A lysine projects from a loop of the bacterial type II toxin-antitoxin system HicA family toxin, offering a binder both a positive charge and a hydrocarbon stem. The binder here is an antibody Fv. Its structures and all effects on binding are predictions, not measurements, and may be mistaken.

Target: MPPKVRELISQLEKAGFANRGGKGSHRNFVHPNVVKPITVPGKPGDDAKQYIVRAVLRAIEESKNERQ

Starting design: VH: QVQLVQSGAEVKKPGSSVKVSCKASGYTFTDYWMHWVRQAPGQGLEWIGVIDPENGKAAYNQKFKGRATITADKSTSTAYMELSSLRSEDTAVYYCARQPILGDPDRSLFDVWGQGTLVTVSS VL: QIQLTQSPSSLSASVGDRVTITCSASSSIDNMYWYQQKPGKAPKAWIYKTSNLASGVPSRFSGSGSGTDYTLTISSLQPEDFATYYCQQFYKTPLTFGGGTKVEIK

Folding the sequences together gives this model.
């Protein structure tokens, strides 16, 4: 069962990412240890596509490995 | 008109500190991250670190962690980089450069640079 | 950290020449970024995401590459193109730059 977009947003926020919003349906999440914003498309209730799930998990791992 | 204006050149003794300012204008200061990059004479570019001006959180190249402090003042749209325990090897031009963080993340490059601040460290 | 090796470090060329600059990464990355710098001036954004020209960059410039190997090409060199060009990876911290390629008039 794929996670919902809101679950990915919650995981990012718990990992210390800041939501900067964006144009349209894009939500840009930023963390100083992660070189580029992570864009999470879709509405909070949508099922997240697997490539987004993997990108979010990778970004969270990157945020931990370069701790400030 | 988008502009980053840096403070003037500095001459410092070894062991002292320098604080370089970078005043932004013509755009929403908190929509962009601010990076600091230096260039020693006749050499290439070296990344120092970055700050998110919205929340004040910074990250550093480990080479400079412990000596570099990057801050931002939203009320004046100004970023600062302070480098302590200066050595002759720190002689360089120091640049601020902004990174877009809204919209397409693939445009995450340094799109606007300050004019540079020469810091000379000599005994 | 990811080291970027630019080649050549300098070159002399004539107006109208085709110029190719290479940038090799020590490990595979997603894209390459390029800056132009003239003496006494700050770098300018030139190419982003490997092949996209920054605003105002003439179409004689192009970028290509993947993995570890990337290029910047000037199809017909013009007088205003004499500068130093830097590659940059925006894949992993610390952000790193190539050593630069100085393009000089022959």
């Amino acid at each position: 069962m794929p996670p919902k977009v809101r679950e990915l947003i919650s995981q990012l926020e718990k990992a210390g990412f800041a939501n900067r919003g964006g144009k349209g349906s894009h939500r840009n999440f930023v963390h100083p240890n992660v070189v580029k914003p992570i864009t999470v498309p879709g509405k909070p209730g949508d099922d997240a596509k697997q490539y987004i799930v993997r990108a979010v998990l990778r970004a969270i791992e990157e945020s931990k490995n370069e701790r400030q | 008109q988008v502009q980053l204006v840096q403070s003037g050149a500095e001459v410092k003794k070894p062991g002292s500190s320098v604080k370089v300012s970078c005043k932004a204008s013509g755009y929403t200061f908190t929509d962009y991250w601010m990076h600091w990059v230096r260039q020693a004479p006749g050499q290439g570019l070296e990344w120092i670190g970055v700050i998110d001006p919205e929340n004040g959180k910074a990250a550093y190249n480990q080479k400079f962690k412990g000596r570099a402090t990057i801050t931002a003042d939203k009320s004046t749209s100004t970023a600062y980089m302070e480098l302590s325990s200066l050595r002759s090897e720190d002689t360089a031009v120091y640049y601020c450069a902004r990174q877009p963080i809204l919209g397409d993340p693939d445009r995450s490059l340094f799109d606007v640079w300050g004019q540079g601040t020469l810091v000379t460290v000599s005994s | 950290q990811i080291q970027l090796t630019q080649s050549p470090s300098s070159l002399s060329a004539s107006v109208g020449d085709r110029v190719t600059i290479t940038c090799s990464a020590s490990s595979s990355i997603d894209n390459m970024y390029w800056y132009q710098q003239k003496p006494g001036k700050a770098p300018k954004a030139w190419i982003y995401k490997t092949s996209n020209l920054a605003s105002g960059v003439p179409s004689r410039f192009s970028g290509s590459g993947s993995g570890t190997d990337y290029t910047l090409t000037i199809s017909s060199l013009q007088p205003e193109d004499f500068a130093t060009y830097y590659c940059q990876q925006f894949y992993k911290t610390p952000l790193t730059f190539g050593g630069g390629t100085k393009v000089e008039i022959k």

Numbering is sequential along each chain. Binder residues carry VH or VL, and unprefixed residues are the target's. The lysine is K36, and the site also includes R20 and the stretch from N28 to P37. The starting design is the first running best.

Problem. Is VH D52→F + VL F90→W + VL T93→V deleterious to binding?

Solution. Yes, it is predicted to be highly deleterious. Beforehand, VH D52 forms a salt bridge with R20, VL F90 rests against K36, and VL T93 grazes N33 and V35. The variant cannot be placed reliably on the target. Phenylalanine cannot keep the salt bridge, a plausible cost, but any of the substitutions could contribute.

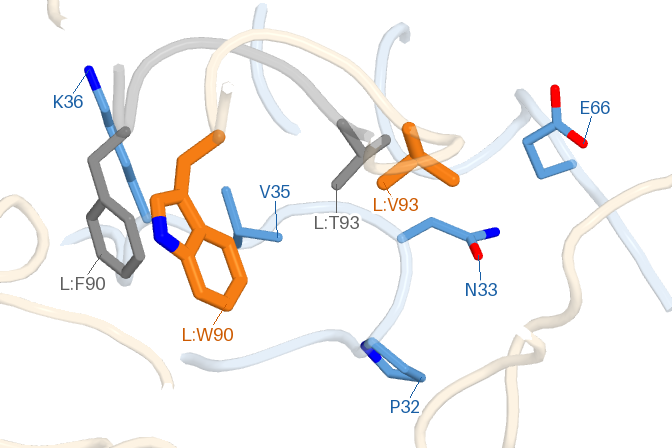
VL T93→V and VL F90→W near N33, V35 and K36, with old side chains gray, new ones orange and target residues blue. In every panel, a dashed line is a polar contact in that particular model; a bond that most other predictions lack is treated as absent in the text.

Problem. Categorise VH S108→N: affinity-enhancing, affinity-reducing or affinity-neutral?

Solution. Affinity-reducing, by prediction. VH S108, in CDR-H3, lies against K36. Asparagine is larger and may crowd the lysine, although there is no dependable structure of the variant to confirm this.

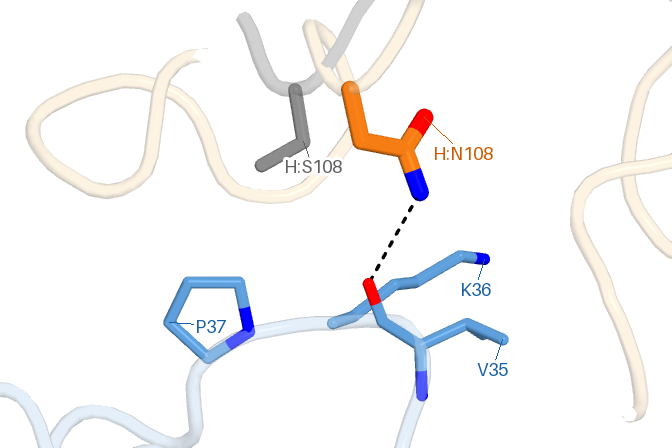
VH S108→N beside V35, K36 and P37.

Problem. Is VH A58→H + VH G103→W + VL F90→Y tolerated without loss of affinity?

Solution. No, a large loss is expected. In the running best, VH A58 brushes P32 and Q68, the backbone of VH G103 hydrogen-bonds to N28, and VL F90 meets K36. Replacing glycine with tryptophan could distort CDR-H3, but the new contacts are uncertain and the substitutions cannot be judged separately.

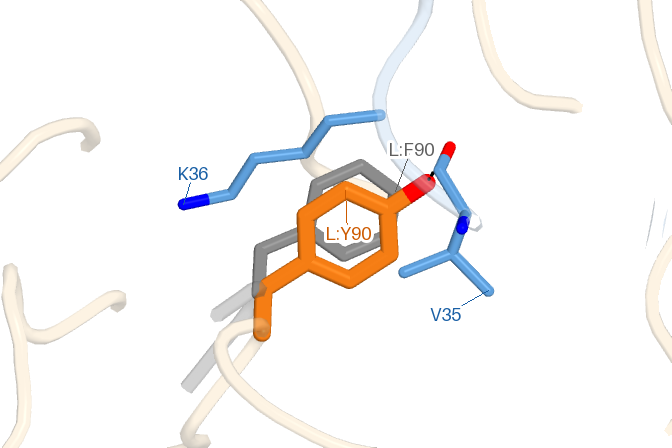
VL F90→Y beside V35 and K36.

Problem. In your view, is VH Q99→M a gain or a loss for binding?

Solution. Seemingly a loss, as modelled. VH Q99, in CDR-H3, hydrogen-bonds to the backbone of V35. Methionine has similar reach but no side-chain donor, so it presumably forfeits that bond. How the variant sits is unresolved.

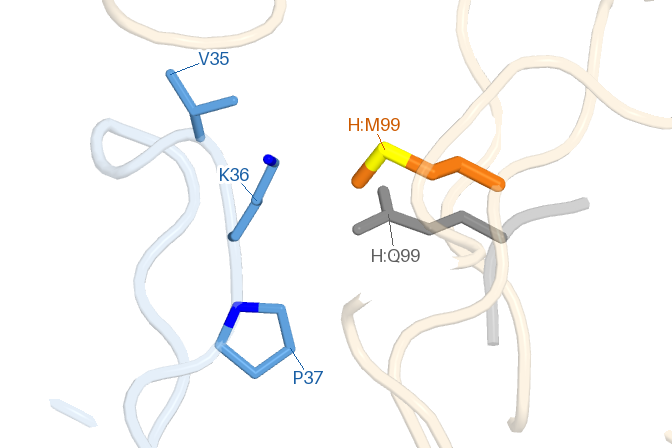
VH Q99→M near V35, K36 and P37.

Problem. Is VL D30→R deleterious to binding of the target?

Solution. Yes, it is computed to be deleterious. VL D30, in CDR-L1, makes a salt bridge with K36. No trustworthy complex emerges with arginine, but reversing the charge probably turns attraction into repulsion.

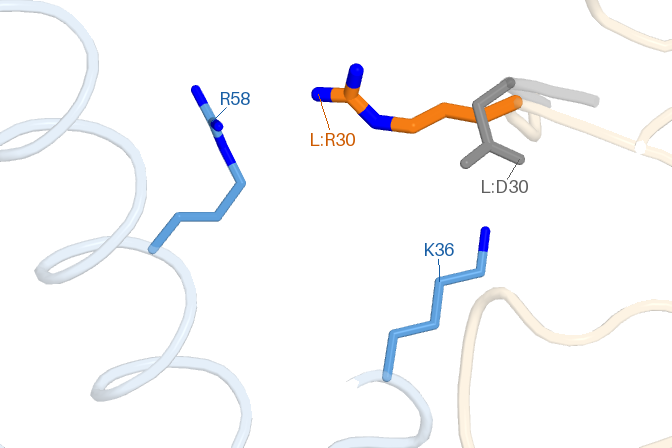
VL D30→R with K36 and R58.

Problem. Is VH W33→F affinity-enhancing, affinity-reducing or affinity-neutral?

Solution. It is predicted to be affinity-enhancing and becomes the running best. The smaller ring in CDR-H1 still covers V30, H31 and P32. Nearby, VH V50 now meets P32, and VH I101 trades contact with R20 for V30. The benefit may come from this repacking around a position that stays aromatic.

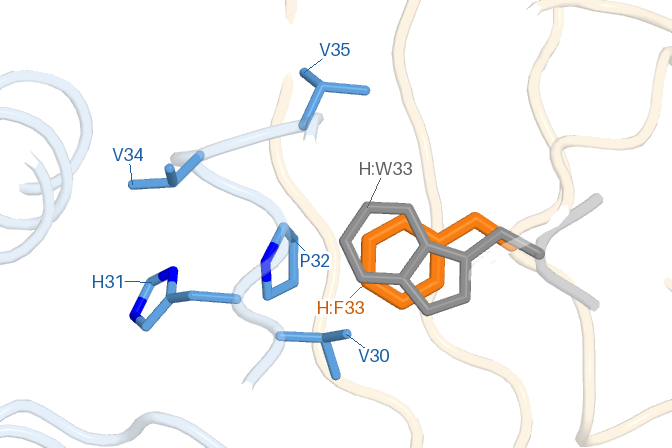
VH W33→F against V30, H31 and P32.

Problem. Is VH F33→Q + VH V50→W + VH D106→F tolerated without loss of affinity?

Solution. No, predicted affinity falls steeply. The substitutions remove the VH F33 ring from V30, H31 and P32, add bulk where VH V50 touches P32, and take away the charge that pairs VH D106 with K36 in the running best. Each could hurt, and the variant's placement is too uncertain to suggest which does.

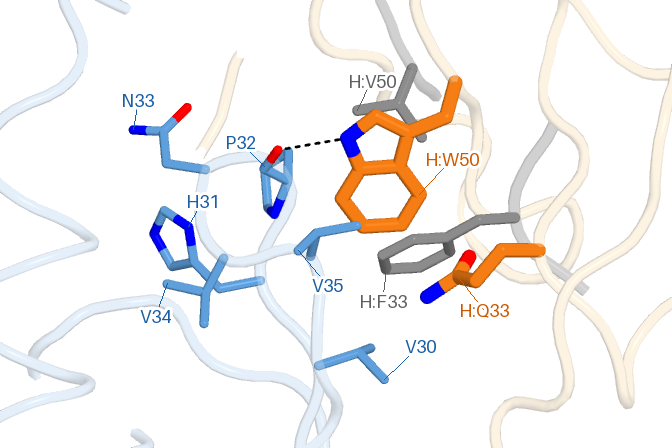
VH V50→W and VH F33→Q along the stretch from V30 to V35.

Problem. Would you call VL Y33→E a gain or a loss for binding?

Solution. A large loss, according to the prediction. VL Y33 both hydrogen-bonds to K36 and lies against it. Glutamate offers a complementary charge, yet yields no reliable bound structure. Tyrosine's reach and broad ring probably suit this spot better than a shorter acid does.

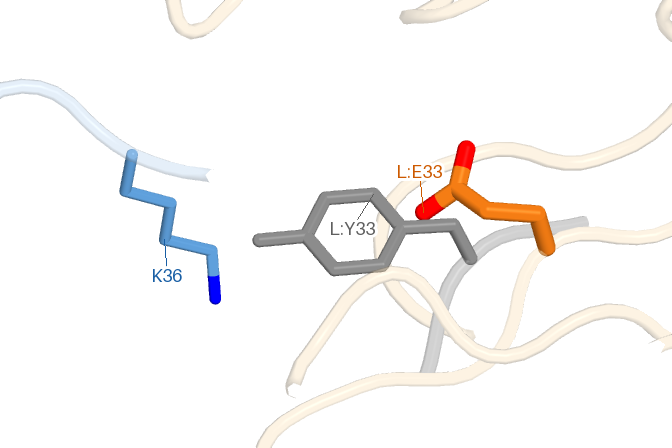
VL Y33→E beside K36.

Problem. Is VH D31→G + VH E54→K + VH Q99→R deleterious to binding?

Solution. No, it is predicted to be advantageous, and all three substitutions join the running best. VH position 31 has no consistent target contact before or after. VH K54 lies against R20 as the glutamate does, but brings like charges close. VH R99 keeps the hydrogen bond to the V35 backbone, as arginine can and methionine cannot.

Elsewhere, VH I101 regains R20 but loses its hydrogen bond to N28, VH L102 reaches N28, VH K57 swaps a hydrogen bond to G16 for packing, and VH F33 leaves V30. These mixed changes do not explain the gain, and no single substitution can claim it.

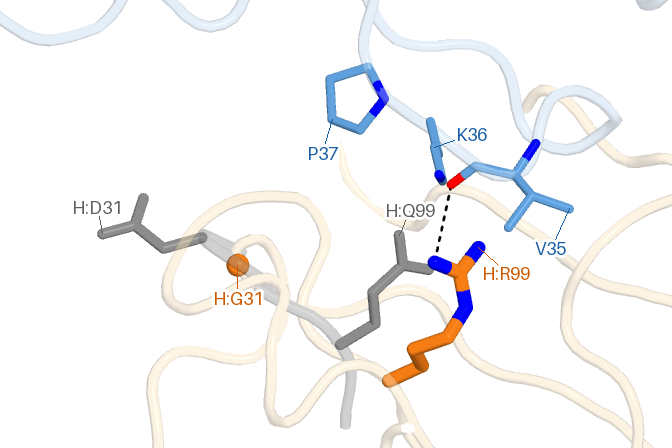
VH Q99→R and VH D31→G, with V35, K36 and P37.

Problem. Categorise VH A58→M + VH L102→E + VL F90→V: does it enhance affinity, reduce it or leave it unchanged?

Solution. It greatly reduces computed affinity. VH position 58 still only skims P32, and VL position 90 keeps its current partner, V35. Whereas VH L102 spans R20, N28 and P37, glutamate touches only R20. VH Q62 also loses R67. Reduced packing in CDR-H3 is a likely contributor, despite the acid's nearness to an arginine, but it is not tested alone.

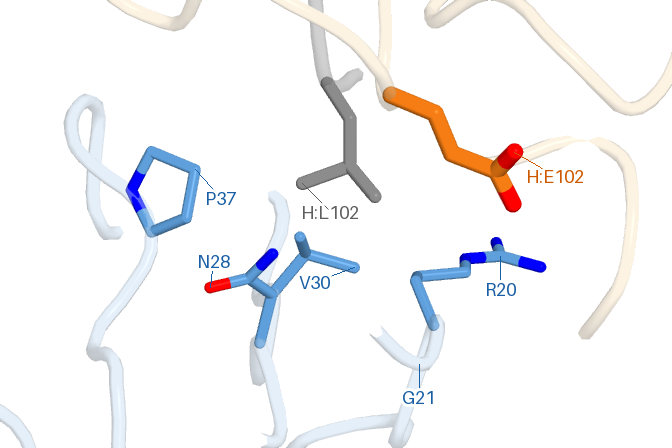
VH L102→E near R20, N28 and P37.

Problem. Is VL T93→I tolerated without loss of affinity?

Solution. No, modelled affinity drops. In the running best, VL T93 of CDR-L3 nestles against N33 and hydrogen-bonds to its backbone and side chain. Isoleucine touches N33 and V35 but has no hydroxyl, and the extra packing apparently cannot repay the lost bonds.

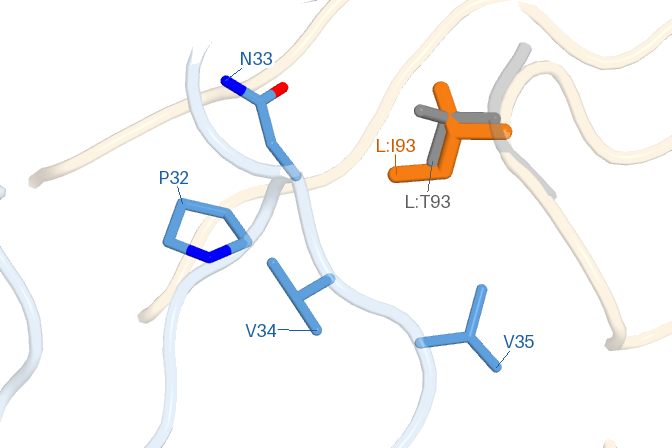
VL T93→I beside N33 and V35.

Problem. Would you kindly say whether VH F33→W is a gain or a loss for binding?

Solution. Seemingly a gain, as computed, and tryptophan returns to the running best. By now VH F33 touches only H31 and P32, and the larger ring recovers V30, although VH Q62 parts from R67. The opposite substitution is favored in the starting background, where either ring reaches V30. The preferred ring size therefore appears to depend on the surrounding residues.

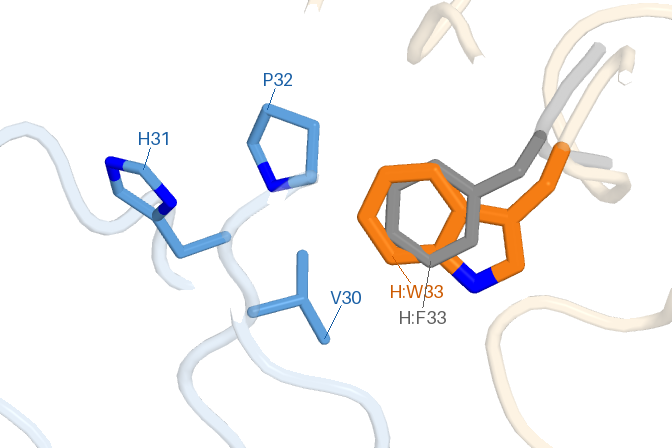
VH F33→W against V30, H31 and P32.

Problem. Is VL T93→Y deleterious to binding of the target?

Solution. Yes, it is expected to be deleterious. Tyrosine spreads over N33, V34, V35 and Q68 but lacks threonine's hydrogen bond to the N33 backbone. VH K57 also loses G16 and H31, while VH R99 recovers a bond to V35 that has lapsed in the running best. As with isoleucine, wider contact seems a poor exchange for a small, well-placed hydroxyl.

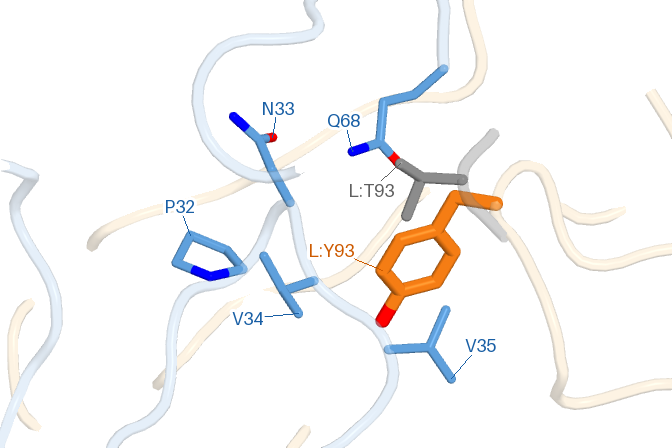
VL T93→Y near N33, V34, V35 and Q68.

Problem. Categorise VH K57→L: affinity-enhancing, affinity-reducing or affinity-neutral?

Solution. About affinity-neutral in the prediction, so the running best keeps lysine. Either side chain at this CDR-H2 position lies against G16, H31 and P32, which suggests that its hydrocarbon matters more than its charge.

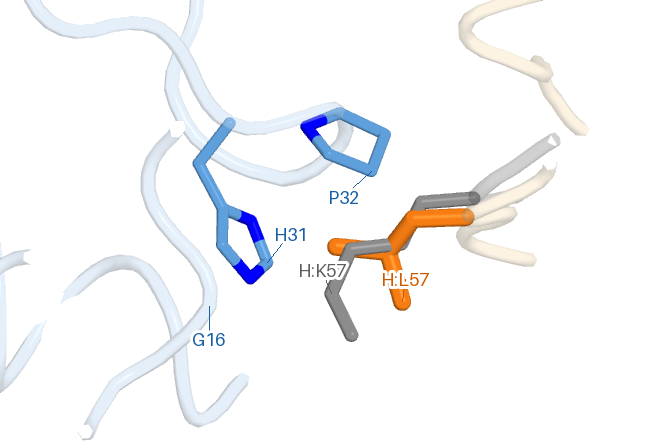
VH K57→L beside G16, H31 and P32.

Problem. Is VH K54→Y + VL F90→W + VL P94→S tolerated without loss of affinity?

Solution. No, the predicted loss is large. VH Y54 stays against R20 without the like charge, and VL W90 firms up a marginal contact with V35. However, serine gives up the contact of VL P94 with Q68, VL T93 loses its hold on N33, and VH V50 leaves P32. VH W47 now meets R67 and VH K65 meets E66, while VH R99 comes near the positive R67. Disturbance of CDR-L3 may outweigh the added contacts, though the individual effects are unknown.

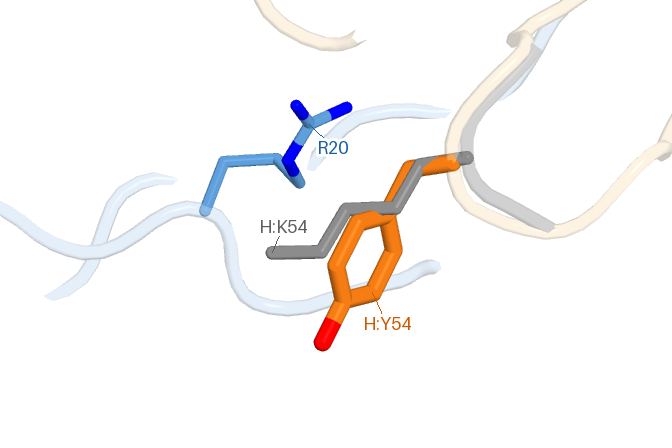
VH K54→Y beside R20.

The overall best carries VH D31→G + VH E54→K + VH Q99→R, with the original VH W33 restored, and is predicted to bind far better than the start.

Final design: VH: QVQLVQSGAEVKKPGSSVKVSCKASGYTFTGYWMHWVRQAPGQGLEWIGVIDPKNGKAAYNQKFKGRATITADKSTSTAYMELSSLRSEDTAVYYCARRPILGDPDRSLFDVWGQGTLVTVSS VL: QIQLTQSPSSLSASVGDRVTITCSASSSIDNMYWYQQKPGKAPKAWIYKTSNLASGVPSRFSGSGSGTDYTLTISSLQPEDFATYYCQQFYKTPLTFGGGTKVEIK

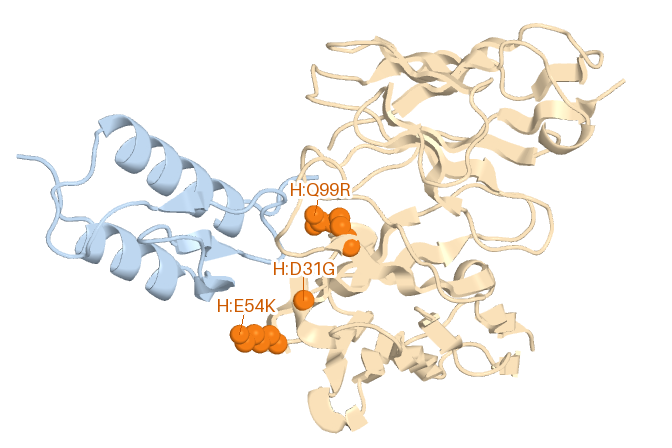
The final complex, with the target pale blue, the binder pale orange and side chains that differ from the start as orange spheres.

The predictions favor an aromatic ring at VH 33 over V30, H31 and P32, with tryptophan preferred in the final background and either lysine or leucine alongside at VH 57. Around K36 they favor aspartate at VL 30, tyrosine at VL 33 and a small serine at VH 108, though only the aspartate remains a clear contact in the final model. At N33 they favor the hydrogen-bonding threonine at VL 93. R20 is held by the acid VH D52, the backbone of VH T30 and the aliphatic VH I101 and VH L102, while VL P94 meets Q68, although none of these is tested alone. VH G31, VH K54 and VH R99 are favored as a set.

The predictions argue against reversing the charge at VL 30, trading the VL 33 ring for an acid, and replacing hydrogen-bond donors at VL 93 or VH 99 with more hydrophobic side chains. Every combination that alters VL F90 fares far worse, which warrants caution without proving that position responsible. Charge alone is an unreliable guide on this target, where a side chain's reach and fit appear to matter as well.